The target was the NTP pyrophosphohydrolase MazG putative catalytic core domain-containing protein from Micromonosporaceae.

Target sequence: MIERMTDRWRREVADQEAAVAAGTLPRDEAYAAKAWPAEFIVGVDAALAAYERDVAELGTAPADKAIWAAVERVVLALNGVDEDFGGHIDTITREELCEYIDDVLTATGVDVEALTARRGRDGSELTDEWRDW

Starting nanobody, numbered sequentially along the chain: EVQLVESGGGLVQPGGSLRLSCAASGFTISDAFVAWYRQAPGKGRELVAGIFSFGLIVYADSVKGRFTISRDNAKNTLYLQMNSLRPEDTAVYYCAAFGGSSGGVLTPAHWGQGTLVTVSS

Predicted structure:
């Protein structure tokens, strides 16, 4: 099972809050909660969970169209989460999300390089058509 | 001026149901993340359920399957249907709105004054 980056974000927020409470980290240096507000984490988590279900339901040897529809749905959902919370997807977060979207497909046996090549694109462009972040 | 006014709280026995309402004014409810939060005595405020502007719904694990969030855009009102209530659900429940209008401008978060839900024998 692939661990979502949202689980890591939650742990980082919790660790920093514990350090603040223990007096080992100044409040003004505890940036994780600002980088990933709780509502943003919950929204990203829900979008990725729905994507995981969509991909799992594709079965074996899915048609390219069905794979691309799943990618479109998760990217549009992430656009909406980021829009509601004002641009928390920075360069590092973007890279994590794009890699995760690829990893979910790869884990089910999809050859993302071949998939994107059939549209004349590089594997790094899996999400580009719909991504606002 | 943005206002959020909660109603529907009260005293209920375990296993009972309540429906909370949050009448919103000063903004269009479908343009924001709108949510219910709760704060139990001695605890921090926690997200219970939310609806993103584009319709994605999220729930806290502790309420999944028992609570249902919904919005009525024509009435500009957010609802929380709470079924199978437990003593642990006792809290002040707050309506909140986050996010900006279309076009990316953030509005500061806005909170109602809260409505008390007490679940006890």
């Amino acid at each position: 099972m692939i661990e979502r980056m949202t689980d890591r974000w939650r742990r980082e927020v919790a660790d920093q809050e514990a350090a603040v409470a223990a007096g080992t980290l100044p409040r003004d240096e505890a940036y994780a909660a600002k980088a990933w507000p709780a509502e943003f984490i919950v929204g990203v988590d829900a979008a990725l969970a729905a994507y995981e279900r969509d991909v799992a339901e594709l079965g074996t040897a899915p048609a390219d169209k069905a794979i691309w529809a799943a990618v479109e749905r998760v990217v549009l959902a992430l656009n909406g989460v980021d829009e509601d919370f004002g641009g928390h997807i920075d360069t590092i977060t973007r890279e994590e999300l794009c890699e995760y979207i690829d990893d979910v497909l790869t884990a089910t046996g999809v050859d993302v390089e071949a998939l994107t090549a059939r549209r004349g694109r590089d594997g790094s462009e899996l999400t580009d058509e719909w991504r606002d972040w | 001026e943005v206002q959020l006014v909660e109603s529907g709280g009260g005293l209920v026995q375990p296993g009972g149901s309540l429906r909370l309402s949050c009448a919103a004014s000063g903004f269009t409810i479908s343009d924001a993340f709108v949510a219910w939060y709760r704060q139990a005595p001695g605890k921090g405020r926690e997200l219970v359920a939310g609806i993103f502007s584009f319709g994605l719904i999220v729930y806290a694990d502790s309420v999944k399957g028992r609570f249902t969030i919904s919005r009525d855009n024509a009435k500009n009102t957010l609802y929380l249907q709470m079924n199978s209530l437990r003593p642990e659900d006792t809290a002040v429940y707050y309506c909140a709105a986050f996010g900006g209008s279309s076009g990316g401008v953030l509005t500061p978060a806005h909170w109602g004054q809260g409505t008390l839900v007490t679940v006890s024998s």

All structures and outcomes here were predicted, and none came from measurement.

## Design 1: Val58Leu

The Val58Leu variant's predicted interaction lost much strength against the baseline, the starting nanobody. Binder Val58, in CDR2, had rested against target Val42, whereas the variant could not be placed reliably. The longer side chain may have lacked room beside the target helix.

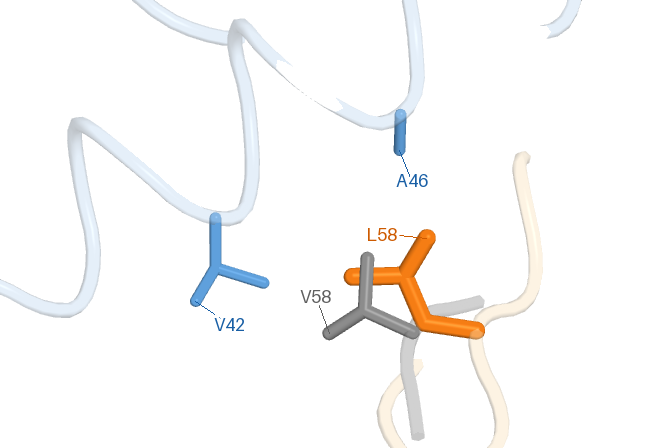
Val58Leu beside target Val42 and Ala46, with the old side chain gray, the new one orange and target residues blue. Throughout, dashed lines are the polar contacts of just the one model drawn; a bond that most other predictions lack is treated as absent in the text.

## Design 2: Phe52Arg and Leu106His

With Phe52Arg and Leu106His, the binder was expected to bind far less avidly than the baseline. In CDR2, Phe52 had covered target Gly43, Val81, Asp84 and Phe85, while CDR3 Leu106 only grazed target Phe85 and Gly86. No dependable binding mode emerged. Burying a charge in a largely nonpolar patch was a plausible cause, although neither mutation was tested alone.

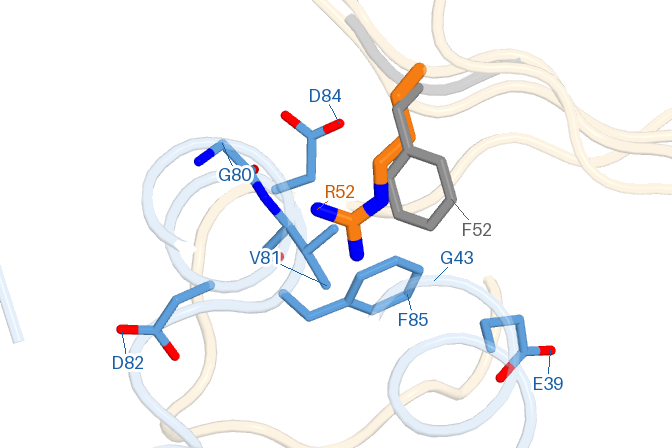
Phe52Arg, laid onto the earlier design's pose, near target Gly43, Val81, Asp84 and Phe85.

## Design 3: Ala32Lys and Phe54Ser

When the binder carried Ala32Lys and Phe54Ser, its predicted affinity fell below the baseline's. CDR1 position 32 skimmed target Asp84 before and after. CDR2 Phe54 had lain across target Ala77, Gly80 and Val81, but serine only brushed Gly80. Binder Phe33 also lost its packing against target Phe85. The decline could not be assigned to either mutation.

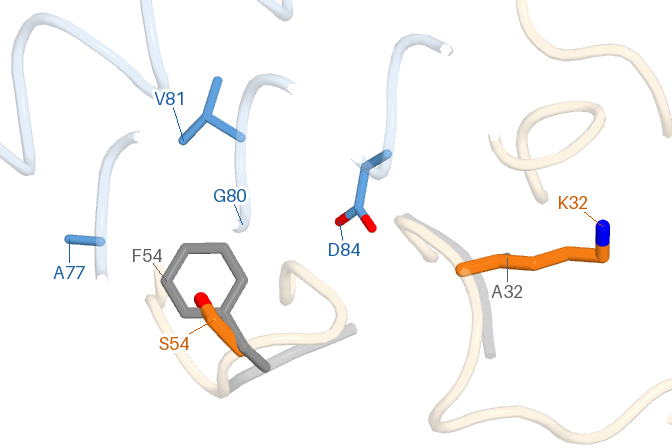
Phe54Ser and Ala32Lys with target Ala77, Gly80, Val81 and Asp84.

## Design 4: Phe33Lys and Phe54Trp

Modelled binding after Phe33Lys and Phe54Trp moved sharply downward from the baseline. CDR1 Phe33 had packed against target Glu39, Asp84 and Phe85, and binder Phe54 against the target helix around Gly80. The variant had no convincing placement, which could have reflected the lost ring at 33, the bulkier ring at 54, or both.

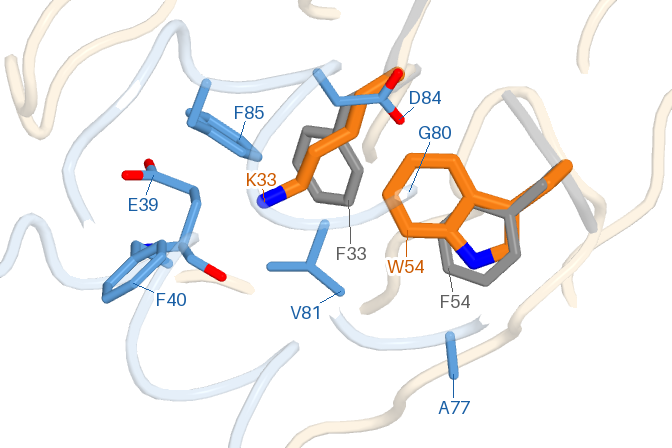
Phe54Trp and Phe33Lys, laid onto the earlier design's pose, near target Glu39, Gly80, Val81, Asp84 and Phe85.

## Design 5: Val58Ala

In the prediction, Val58Ala rendered the binder stickier toward the target, and this variant became the baseline. Alanine kept the contact with target Val42. Framework Leu47 gained packing against target Glu39, although binder Asp61 came near the like-charged target Asp45. Given the leucine result, a small side chain here probably let the binder settle more comfortably against the helix.

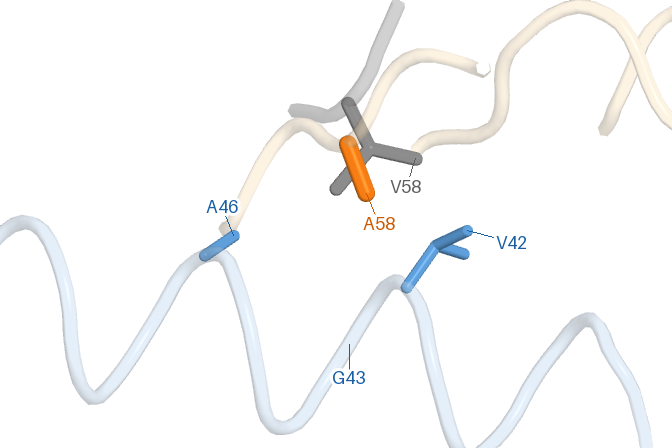
Val58Ala with target Val42, Gly43 and Ala46.

## Design 6: Gly104Ser

The Gly104Ser variant was predicted to bind about as strongly as the baseline and was not kept. CDR3 Gly104 had brushed target His88, and serine made no lasting contact, suggesting that this touch contributed little.

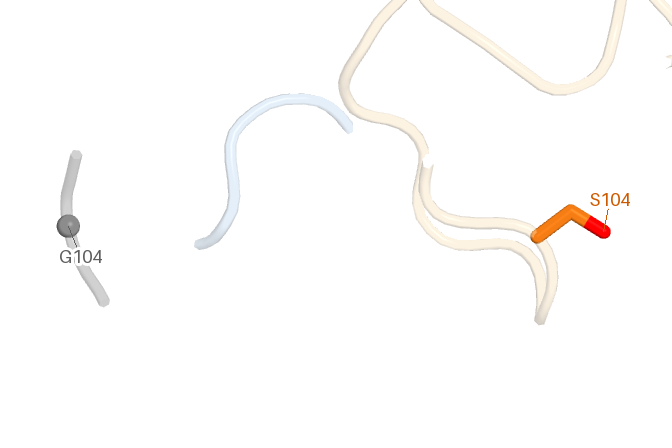
Gly104Ser, with the old binder laid onto the new pose and no target residue close enough to draw.

## Design 7: Phe54Ala

The Phe54Ala variant's computed interaction roughly kept the strength of the baseline, which stayed unchanged. Packing against target Ala77, Gly80 and Val81 shrank to a light touch on Gly80, and binder Asp61 no longer sat near target Asp45. Either the ring was dispensable or reduced charge repulsion offset its loss.

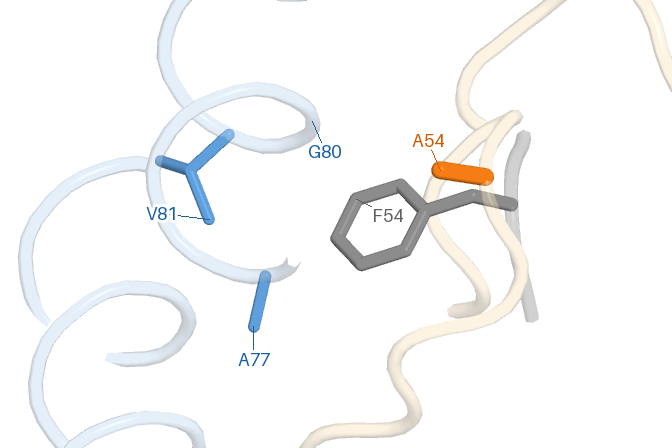
Phe54Ala with target Ala77, Gly80 and Val81.

## Design 8: Phe33Leu and Phe98Arg

With Phe33Leu and Phe98Arg, the binder was expected to bind much less avidly than the baseline. Phe33 in CDR1 and Phe98 in CDR3 had both pressed against target Glu39 and Phe85. Leu33 met target Asp84 and Phe85, while Arg98 packed only against Phe85. Both positions thus let go of Glu39, a possible reason for the loss.

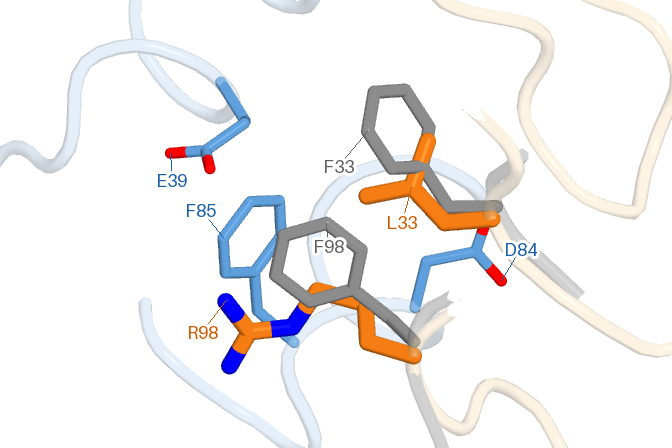
Phe33Leu and Phe98Arg with target Glu39, Asp84 and Phe85.

## Design 9: Phe54Arg and Ala58Ile

Once the binder carried Phe54Arg and Ala58Ile, its predicted affinity fell far below the baseline's. Arg54 kept target Gly80 and traded Ala77 and Val81 for a salt bridge with Glu83. Ile58 still met target Val42, but binder Leu47 left target Glu39 and binder Asp61 left target Asp45, reversing the shifts seen with Val58Ala. Crowding at 58 would fit the earlier results, though it was not isolated.

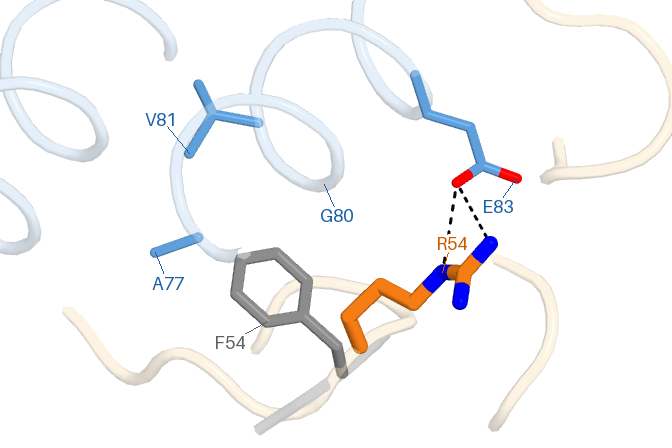
Phe54Arg with target Ala77, Gly80, Val81 and Glu83.

## Design 10: Ser53Tyr and Ser101Trp

Per the model, binding after Ser53Tyr and Ser101Trp dropped steeply from the baseline. CDR2 Ser53 had hydrogen-bonded to target Asp84 through both backbone and side chain. Tyrosine kept the backbone bond, bonded to target Glu83 and lay against Gly80, Glu83 and Asp84. In CDR3, Trp101 lost serine's faint contact with target Glu83, Asp84 and Gly86. The missing side-chain bond to Asp84 may have mattered, as may the added bulk at either position.

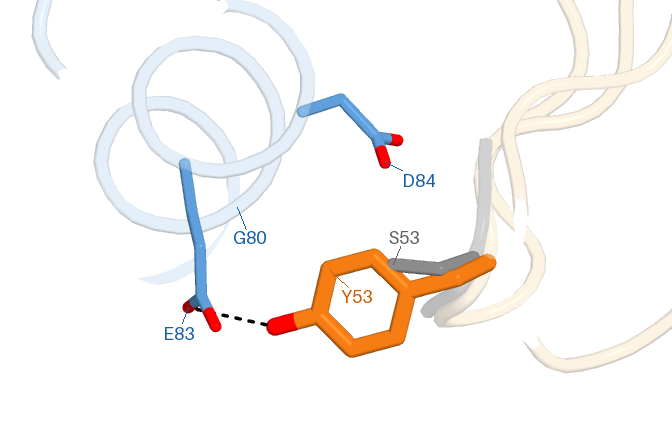
Ser53Tyr with target Gly80, Glu83 and Asp84.

## Design 11: Phe52Trp

As modelled, Phe52Trp left the binder far less sticky than the baseline. Phenylalanine had nestled among target Gly43, Val81, Asp84 and Phe85, while tryptophan yielded no trustworthy complex. Since both are aromatic, the site appeared selective for size and shape.

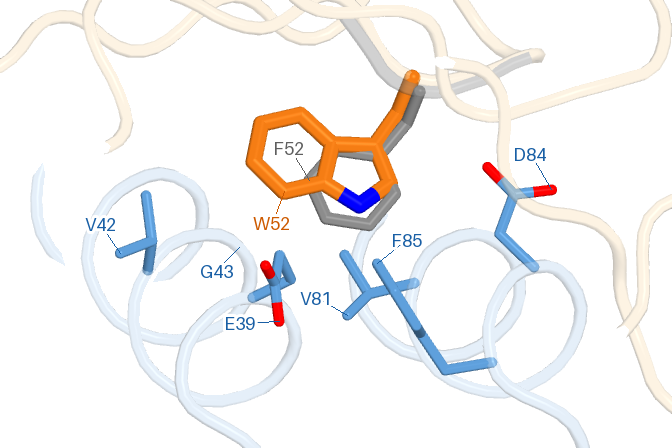
Phe52Trp among target Gly43, Val81, Asp84 and Phe85.

## Design 12: Ala32Ser and Leu56Ser

The variant with Ala32Ser and Leu56Ser was predicted to bind much less strongly than the baseline. Binder Ala32 had made no stable contact, whereas CDR2 Leu56 had leaned on target Gly43 and Ala46. The variant's placement was uncertain. Lost nonpolar packing at 56 seemed the likelier cause, but the mutations were not separated.

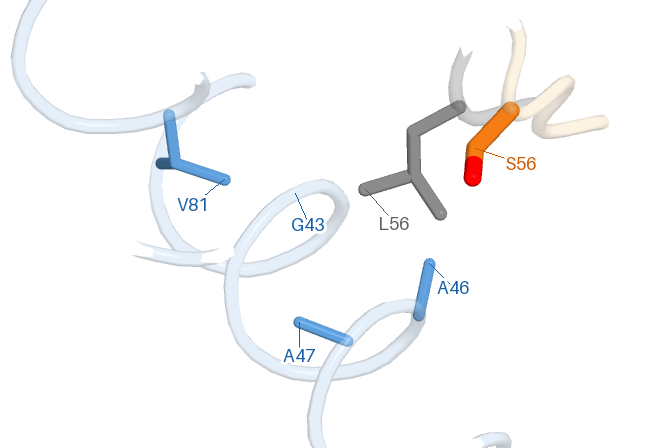
Leu56Ser with target Gly43, Ala46, Ala47 and Val81.

## Design 13: Phe54Tyr and Phe98Tyr

The computed interaction of the variant with Phe54Tyr and Phe98Tyr lost strength against the baseline. Tyr54 kept target Gly80 but shifted from Ala77 and Val81 to Asn79 and Glu83, hydrogen-bonding to the latter. Tyr98 held target Phe85 but lost Glu39. Binder Asp61 also moved off target Asp45, yet this and the new bond apparently did not repay the altered packing.

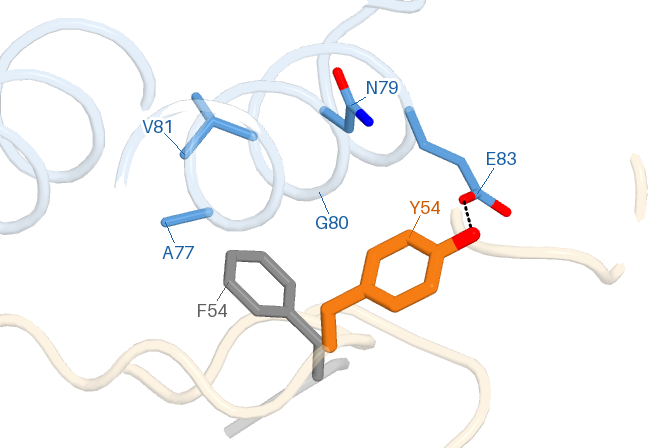
Phe54Tyr with target Ala77, Asn79, Gly80, Val81 and Glu83.

## Design 14: Tyr59Phe and Phe98Arg

With Tyr59Phe and Phe98Arg, the binder was expected to bind much as before, and the baseline stood. CDR2 position 59 grazed target Val42 either way. Arg98 kept target Phe85 and exchanged packing against Glu39 for a hydrogen bond to the Asp84 backbone. Its tolerance here pointed toward Phe33Leu as the greater liability in design 8.

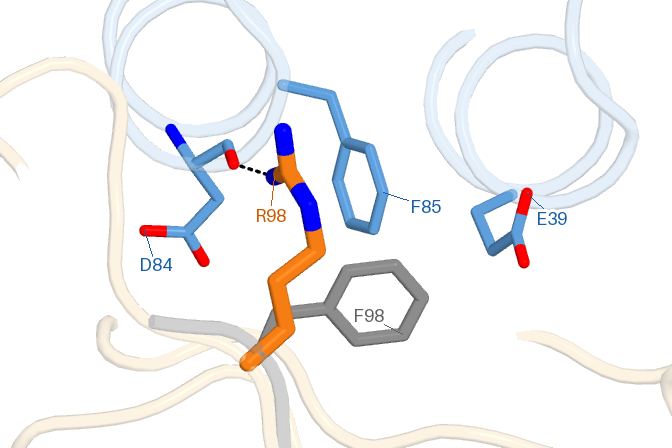
Phe98Arg with target Glu39, Asp84 and Phe85.

## Design 15: Leu56Ile and Phe98Leu

When the binder carried Leu56Ile and Phe98Leu, its predicted affinity sank far below the baseline's. Ile56 met target Ala77 instead of Gly43 and Ala46, perhaps because branching near the backbone redirected it. Leu98 retained target Phe85 but lost Glu39, with no polar bond in return. Either change could have been responsible.

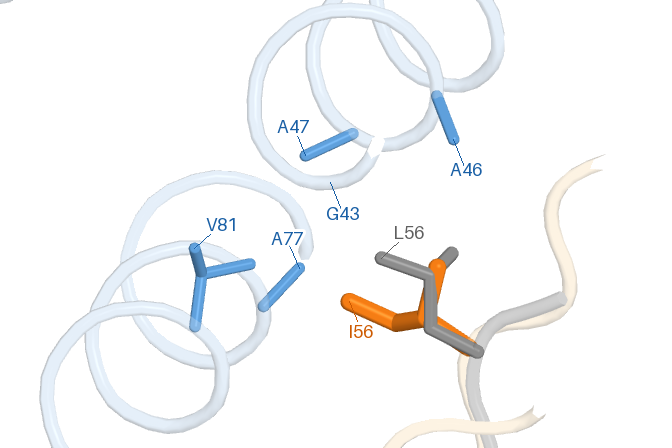
Leu56Ile with target Gly43, Ala46, Ala47, Ala77 and Val81.

## Design 16: Leu56Met and Phe98Lys

Modelled binding after Leu56Met and Phe98Lys moved upward, and both joined Val58Ala in the baseline. Met56 kept target Gly43 and Ala46 and also reached Ala47. Lys98 stayed against target Phe85 and replaced packing against Glu39 with a salt bridge. Flexible methionine plausibly suited the small helix residues, and lysine the acidic surroundings, but neither could be credited alone.

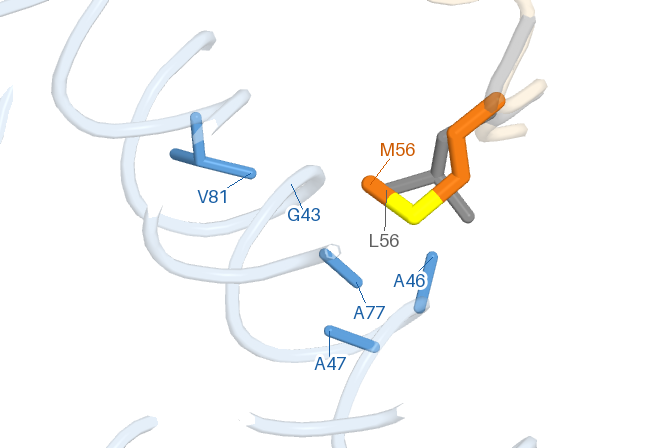
Leu56Met with target Gly43, Ala46, Ala47, Ala77 and Val81.

## Design 17: Gly104Ser and Ala109Gln

In the prediction, Gly104Ser and Ala109Gln made the binder stickier than the baseline, and both were kept. Neither CDR3 position held a steady target contact before or after, so the contacts did not explain the gain. Gly104Ser alone had made little difference on an earlier baseline.

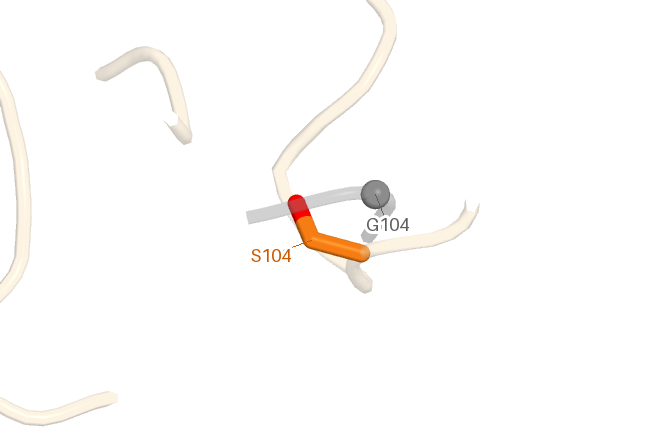
Gly104Ser, with no target residue close enough to draw.

## What the predictions favored

Design 17 was the best overall, with far stronger predicted binding than the start. It carried Leu56Met, Val58Ala, Phe98Lys, Gly104Ser and Ala109Gln.

Final sequence: EVQLVESGGGLVQPGGSLRLSCAASGFTISDAFVAWYRQAPGKGRELVAGIFSFGMIAYADSVKGRFTISRDNAKNTLYLQMNSLRPEDTAVYYCAAKGGSSGSVLTPQHWGQGTLVTVSS

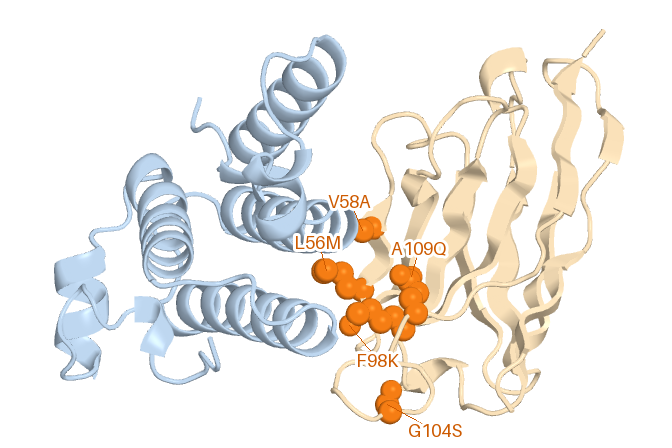
The final complex, with the target pale blue, the binder pale orange and side chains that differ from the start as orange spheres.

In the confidently modelled final interface, binder Phe33 and Phe52 packed against target Asp84 and Phe85. Binder Ser53 hydrogen-bonded to target Asp84 and framework Tyr37 to target Glu39, while binder Leu47 lay against target Glu39 and Val42. Tyr37 and Leu47 were never varied.

On the binder, the predictions favored phenylalanine at 52 and probably 33, serine at 53, a flexible nonpolar chain such as methionine at 56, and small alanine at 58. Position 54 tolerated losing its ring. Position 98 accepted a long cationic chain against target Phe85, although the final Lys98 bonded to the target's Asp84 backbone instead of Glu39.

The predictions argued most clearly against extra bulk at 52 and 58. From paired mutations only, they also disfavored serine or isoleucine at 56 and removing the ring at 33. New polar bonds to target Glu83 appeared only in designs with weaker predicted binding, so preserving the close nonpolar fit looked the safer priority.